Q: What is the target, and where is the site?

A: It is the archaeal damage-inducible protein DinB, possibly one domain of it. The site spans several helices and nearby loops and strands, mixing aromatic side chains, histidines and glutamates.

Q: These are the starting sequences.

Target: MDLQRLAEYQIWADDQARRLLLDLTEEEFSKDVLPPFGSIRSLCAHITLAIEFNLKHHVDKEEFNPEELGEEIHTAPKEGLLEMWRQADLRLLEYANSRTDETYVFRNFLGEGQITLDQDDYLSQYLLHTQHHRAQIMSALRVMGKEAVTTDYLFYLSDIAK

Minibinder: MEPSPEAIAELVRKLLEMIGHGDEDAVVREAITAPPDSLLVIMERFIYIYFYSDMIPSSRVRLMFRVKRRLREEVERRRERQ

Modelled complex:
């Protein structure tokens, strides 16, 4: 699997979603549509924070206040949150382009034990996690009677072949 | 006395249930009975449970972050007393 190409695809796919989300009002963006995840805002914040927190903490080894980051992302105006999400996608691509043998320990948060992840495991986690929640965002748009688009990988490949 | 890993896991499950009920002060009161190193573990488990499960509904996510902030402040207070 070419994870660099998948990270490029994620930017493309998420841009298709973000373009549609710009047409929502703040009220629509924050409307509780898909329990337990709630609103499109909550899904966008969840995706963004998962990438930003984990790359800052584990890859960049940055000192930061995670509660302040979480609050900032969850309360940003719609356009600000969408921009933070796009920046998270770009950061993940940057990580994919800078190959490393560094490993990461993931502790079982529901029990005991741990696993060791290599870079490909770590990239795969956030690519698959984002794909999962992007599908939920598209479903929420359809439930709200809004336009949604297909973001299947084959359409990305068609785009870049040109 | 350091709680066992099993005691920490049970406390986390209890705190998650209380978060679901929305009682922020009760969650903090229950959590701060633990030593500082256990509070750090609890805060770490909350964030990863948020990332990788649906156990924290979206209506409770900001409450969870407020709880984490208060627990971090408690850890800092205990370190200043030492």
């Amino acid at each position: 699997m070419d994870l660099q190409r998948l990270a490029e695809y994620q930017i493309w796919a998420d841009d298709q979603a973000r373009r549609l989300l710009l047409d929502l009002t703040e009220e629509e963006f924050s409307k509780d549509v898909l329990p337990p995840f709630g609103s499109i805002r909550s899904l966008c914040a969840h995706i963004t924070l998962a990438i930003e927190f984990n790359l800052k903490h584990h890859v960049d080894k940055e000192e930061f206040n995670p509660e302040e980051l979480g609050e900032e992302i969850h309360t940003a105006p719609k356009e600000g949150l969408l921009e933070m999400w796009r920046q998270a996608d770009l950061r993940l691509l940057e990580y994919a382009n800078s190959r490393t043998d560094e490993t990461y320990v993931f502790r079982n948060f529901l029990g005991e034990g741990q696993i060791t992840l290599d870079q490909d495991d770590y990239l795969s986690q956030y690519l698959l996690h984002t794909q999962h929640h992007r599908a939920q965002i598209m479903s929420a748009l359809r439930v709200m009677g809004k336009e949604a688009v297909t973001t299947d990988y084959l359409f990305y490949l068609s785009d870049i072949a040109k | 006395m350091e709680p066992s890993p099993e005691a920490i896991a049970e406390l986390v499950r209890k705190l998650l249930e209380m978060i679901g009920h929305g009682d922020e002060d009760a969650v903090v009161r229950e959590a701060i009975t633990a030593p500082p190193d256990s509070l750090l573990v609890i805060m770490e488990r909350f964030i990863y449970i948020y990332f990788y499960s649906d156990m924290i509904p979206s209506s409770r996510v900001r409450l969870m972050f407020r709880v984490k902030r208060r627990l971090r402040e408690e850890v800092e207070r205990r370190r200043e007393r030492q």

How are substitutions in the binder judged?

A: Each mutant is compared with the current lead, initially the starting design. All structures and outcomes here come from computation, not measurement.

Q: Take R13S, Y48A and K68H. R13 grazes target L110, Y48 packs against target F53 and F109 and hydrogen-bonds to H58, and K68 pairs with target E67. Does predicted binding match, exceed or fall short of the lead's?

A: It falls far short, with no reliable pose. Losing the tyrosine ring and a salt bridge together may remove too much support.

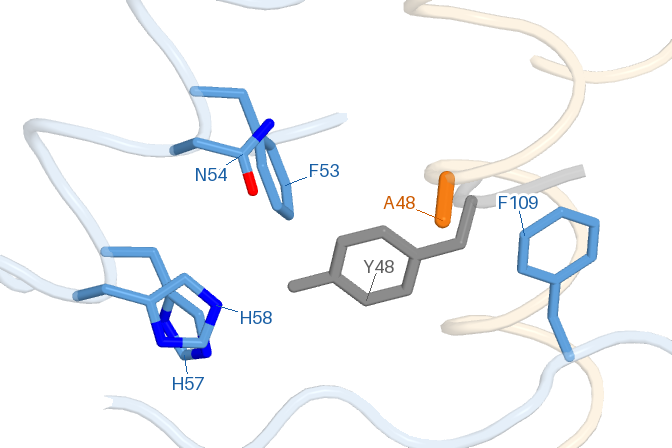
Y48A overlaid on the earlier pose near target F53, H58 and F109, with the old side chain gray, the new orange and the target blue. In every panel, a dashed line is a polar contact in that particular model; the discussion ignores those that don't recur across predictions.

Q: Next come E6I, I49Q, F51L and R69K. On the target, E6 sits near like-charged E112, I49 touches F109 and L110, F51 touches L49, A50 and F53, and R69 touches E67. Does predicted binding improve?

A: No, it worsens, and the pose is uncertain. Polar glutamine may suit I49's hydrophobic neighbors poorly.

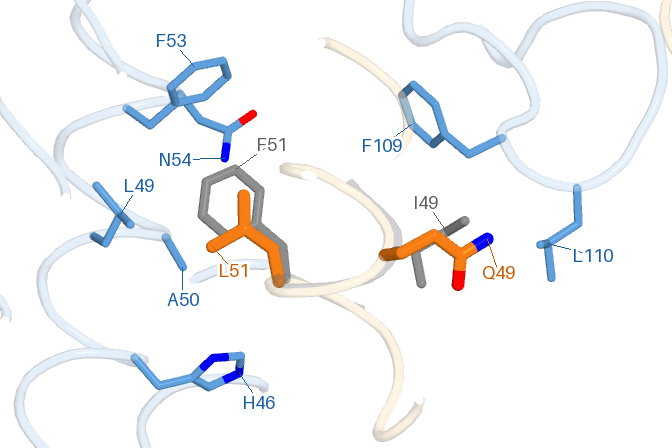
F51L and I49Q near target L49, F53, F109 and L110.

Q: Consider R45Q, Y50G, R62V and K68R. R45 touches target F109, Y50 packs against target H46 and hydrogen-bonds to H74, and R62 and K68 pair with target E71 and E67. Would the modelled complex be more or less stable?

A: Less stable. Q45 and R68 keep the old contacts and V62 meets target E71 and H74, but G50 hardly reaches target H46. The missing ring is a plausible cause.

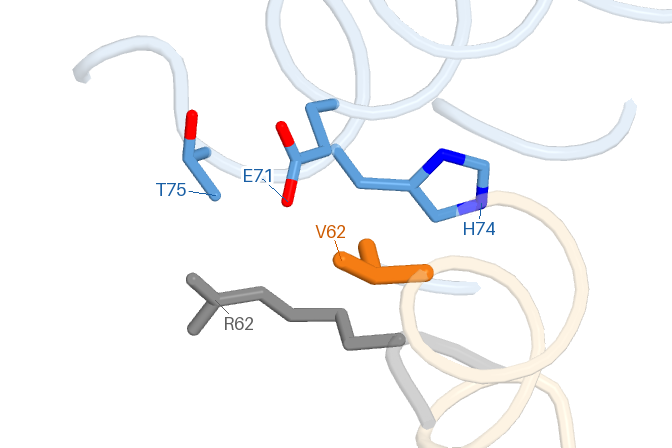
R62V beside target E71, H74 and T75.

Q: Estimate the effect of R45V, D54A and R62Q. The old residues touch target F109, F37, and E71 with T75, respectively.

A: They likely impair binding severely, and no dependable pose emerges. Shortening three contacting side chains could weaken several patches at once.

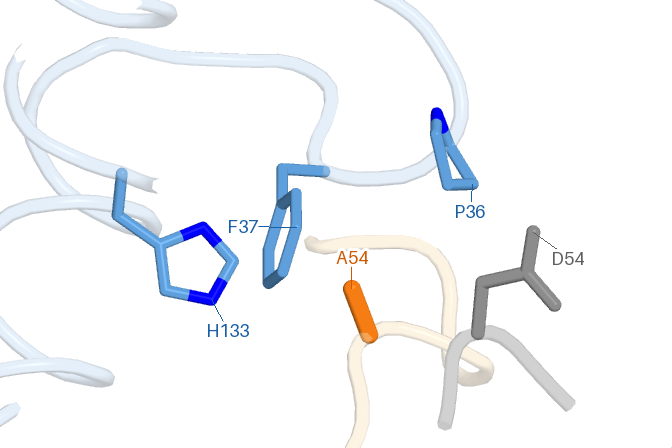
D54A near target P36, F37 and H133.

Q: With E44Q and V61L, E44 has no lasting contact and V61 rests against target H74. Does this mutant retain less predicted affinity?

A: Yes, far less, with no settled pose. Leucine might crowd the histidine, but the contacts offer no clear explanation.

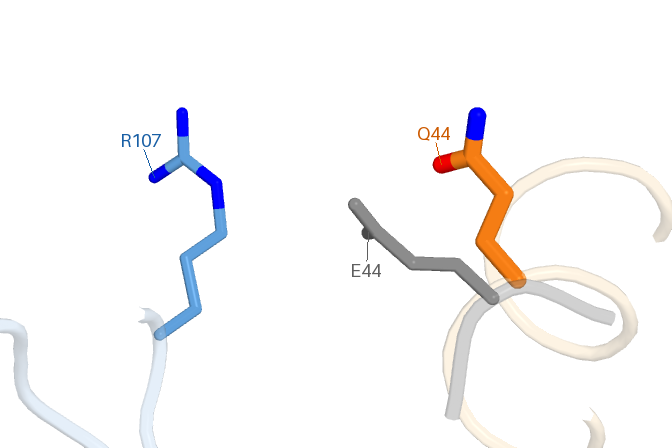
E44Q overlaid on the earlier pose near target R107.

Q: Would R45Q, I49K and R72K be a step backward? R45 and I49 touch target F109, I49 also target L110, and R72 touches target P66 and pairs with E67.

A: Yes, predicted binding worsens greatly and the placement is unreliable. A charge at position 49 probably fits that hydrophobic loop badly.

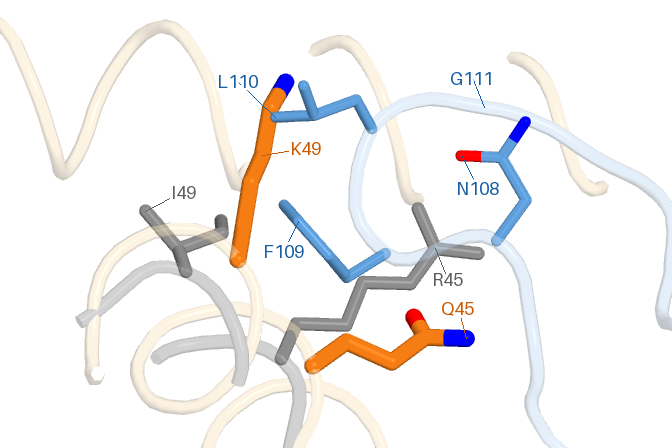
I49K and R45Q overlaid on the earlier pose near target F109 and L110.

Q: Now E6R, E44R and S58G. E6 lies near target E112, E44 has no regular partner, and S58 hydrogen-bonds to the backbone of target P36 and F37. How does predicted binding compare?

A: It falls short. Without a trustworthy pose, the effects of the charge reversals and the glycine remain unclear.

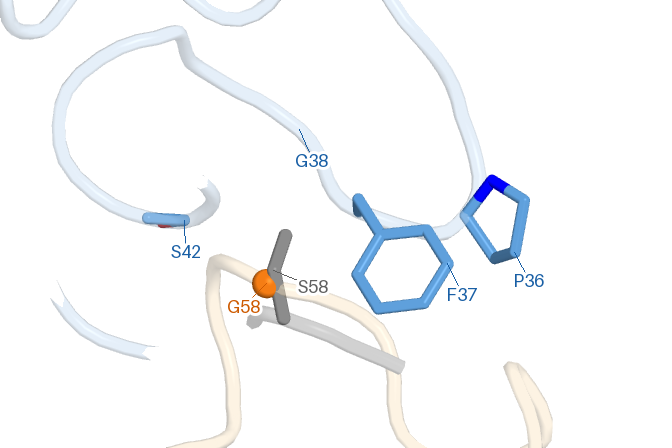
S58G beside target P36 and F37.

Q: Do Y48W, R62Q and K68A improve predicted binding? Y48 contacts target F53, H58 and F109, while R62 and K68 form salt bridges with target E71 and E67.

A: No, they make it worse. W48 packs against target R107 and F109, giving up F53 and H58. Both salt bridges vanish and Q62 only brushes target T75, so the new packing probably compensates too little.

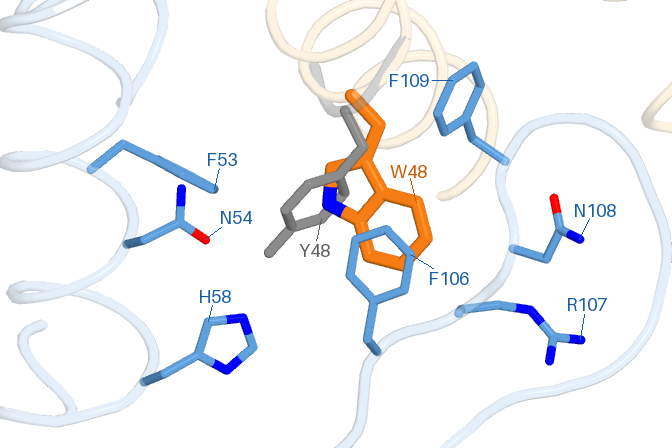
Y48W among target F53, H58, R107 and F109.

Q: Suppose R45Y, F51L and R62L go in. R45 touches target F109, F51 sits against target L49, A50 and F53, and R62 contacts target E71 and T75. More or less stable in the model?

A: More stable, making this the current lead. Y45 reaches target R107 as well as F109, L51 keeps phenylalanine's contacts, and L62 packs against target E71 and T75. Added packing may outweigh the lost salt bridge. F51L also appeared in a losing mutant, so its own contribution is unknown.

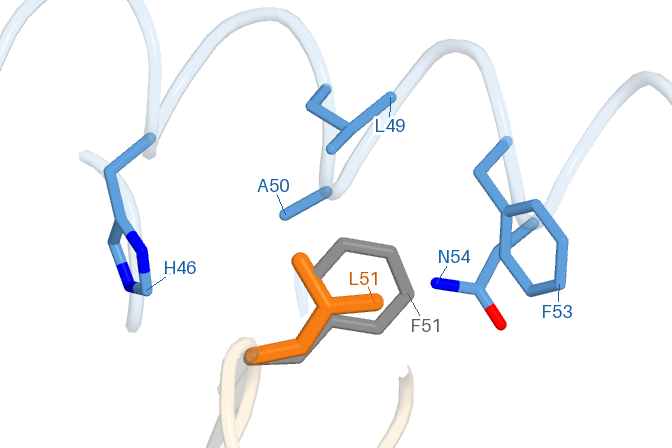
F51L beside target H46, L49, A50 and F53.

Q: Estimate the effect of Y50L, L51M and F65H. On the target, Y50 hydrogen-bonds to H46 and H74, L51 touches L49, A50 and F53, and F65 spans L49, E67, G70, E71 and H74.

A: They likely impair binding badly. M51 keeps its contacts, but L50 holds only a backbone hydrogen bond to target H46, and H65 touches just target G70 and E71. Both original rings probably help cover target L49 and H74.

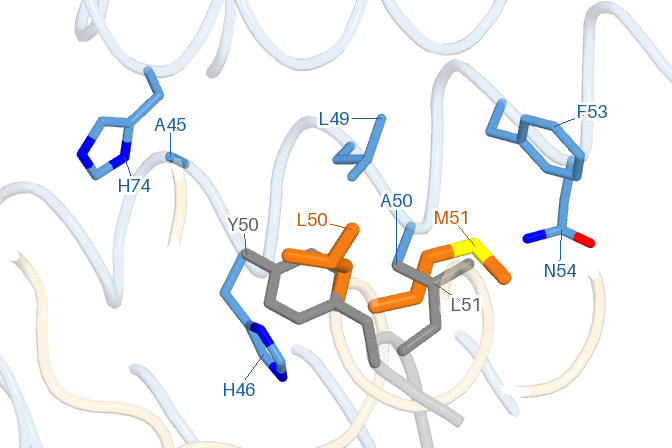
L51M and Y50L near target H46, L49, F53 and H74.

Q: Does the L62Q and K68R mutant retain less predicted affinity? L62 packs against target E71 and T75, and K68 pairs with target E67.

A: Yes, less. R68 preserves the salt bridge and adds target P66, whereas Q62 merely skims target H74. Losing leucine's packing is the likelier cause.

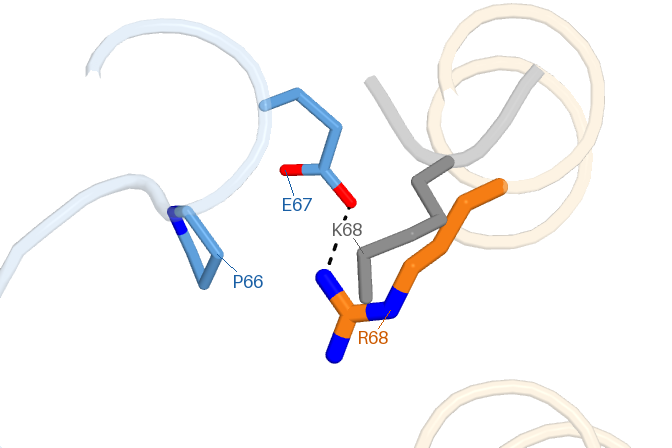
K68R beside target P66 and E67.

Q: Would M43Y and S58G be a step backward? M43 just reaches target E67, and S58 shares a backbone hydrogen bond with target P36.

A: No, a predicted step forward, and both join the current lead. Y43 packs against target E67 and hydrogen-bonds to it, plausibly supplying the gain. G58 keeps the backbone bond, which needs no side chain.

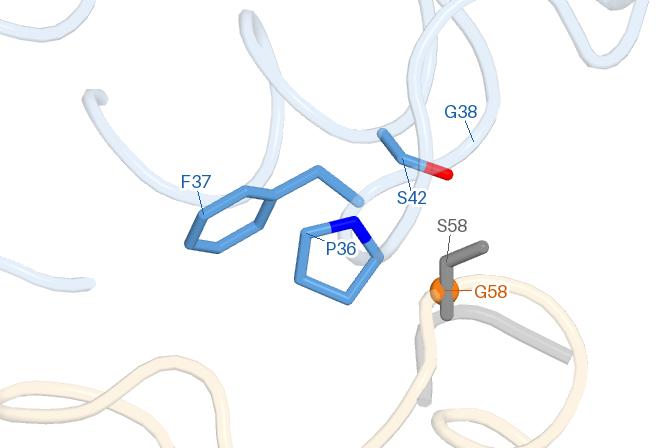
S58G next to target P36 and F37.

Q: Next are Y48H, L51M, P57V and L62R. On the target, Y48 contacts F53, H57, H58 and F109, L51 touches L49, A50 and F53, P57 grazes P36, and L62 touches E71 and T75. Is predicted binding retained?

A: It falls far short, without a credible pose. A smaller ring at 48 and the loss of leucine at 62 may both cost packing.

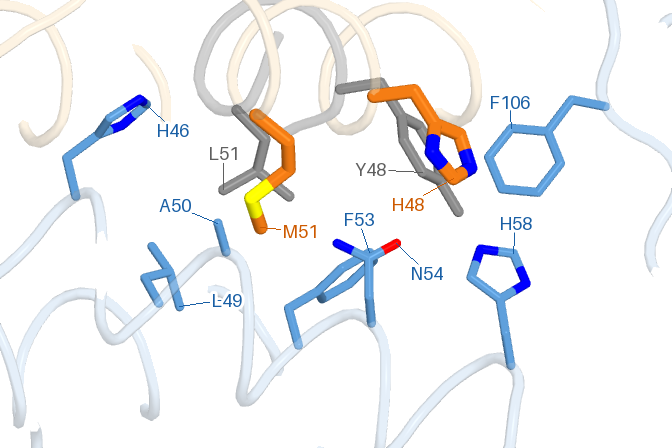
L51M and Y48H near target L49, F53, H58 and F106.

Q: Do A9R, S38D, I47F and K68M improve predicted binding? A9 and S38 lack steady partners, I47 touches target F53, and K68 pairs with target E67.

A: Yes, and this becomes the current lead. F47 spans target L49, F53 and P66, R9 hydrogen-bonds to the backbone of target G111, and D38 stays unengaged. M68 packs against target E67 without a salt bridge, while binder R72 gains one with target E68. The broader hydrophobic contact at 47 may help, though it is not tested alone.

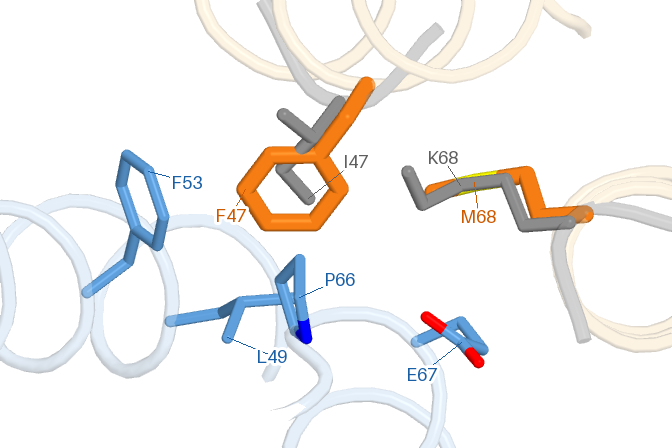
I47F and K68M beside target L49, F53, P66 and E67.

Q: P3L, F46L and M64L replace residues with no consistent target contact. Would the modelled complex be more or less stable?

A: More stable, so all are carried forward. None of the leucines engages the target, and the contacts do not explain the gain.

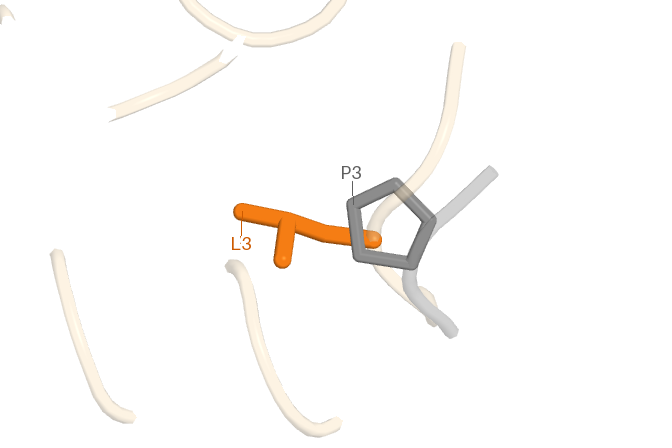
P3L, with no target residue close enough to be drawn.

Q: Estimate the effect of F47H, Y48K, E73L and R78Q. F47 touches target L49, F53 and P66, Y48 touches target F109, and the others have no steady contact.

A: They likely impair binding. H47 keeps target F53 and P66 but loses L49, K48 still reaches target F109, and L73 and Q78 remain unengaged. More polar side chains probably suit these hydrophobic surfaces less well.

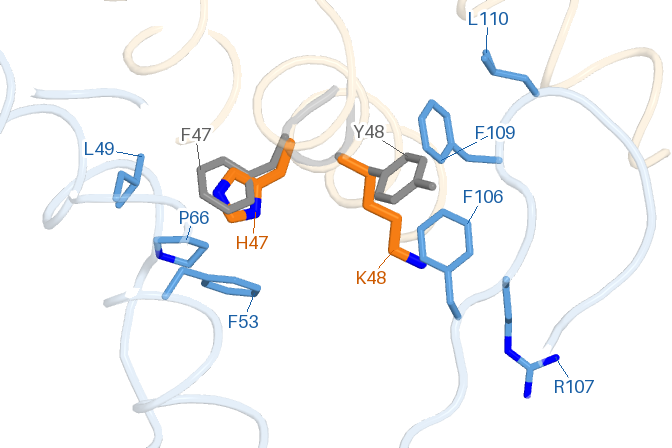
F47H and Y48K near target L49, F53, P66 and F109.

Q: Which design is best overall?

A: The lead formed by adding P3L, F46L and M64L. It is predicted to bind far better than the start, with a confidently modelled interface.

Final sequence: MELSPEAIRELVRKLLEMIGHGDEDAVVREAITAPPDDLLVIYEYLFYIYLYSDMIPGSRVLLLFRVMRRLREEVERRRERQ

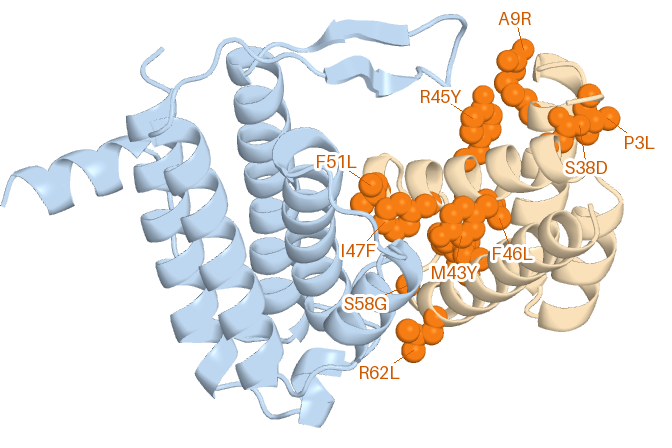
The final complex, with the target pale blue, the binder pale orange and side chains changed from the start as orange spheres.

Q: What does this target want from a binder?

A: The predictions favor aromatic and hydrophobic packing from the third and fourth helices. Binder F47 and L51 cover the patch around target F53, while Y45, Y48 and I49 meet target F109. Binder Y50 packs against target H46 and hydrogen-bonds to H74, and Y52 bonds to target N54 and Y126. Binder V61, L62 and F65 lie along the target helix bearing E71 and H74.

At the edges, they favor tyrosine at 43 and arginine at 72 facing the acidic patch at target E67, and a backbone hydrogen bond from position 58 to target P36. Positive charge at 62 and 68 appears dispensable, since leucine and methionine serve in the best design.

They disfavor replacing Y48 or Y50, putting polar residues at 49, glutamine at 62, or histidine at 47 or 65. Every mutant combines substitutions, so these preferences for individual positions remain inferences.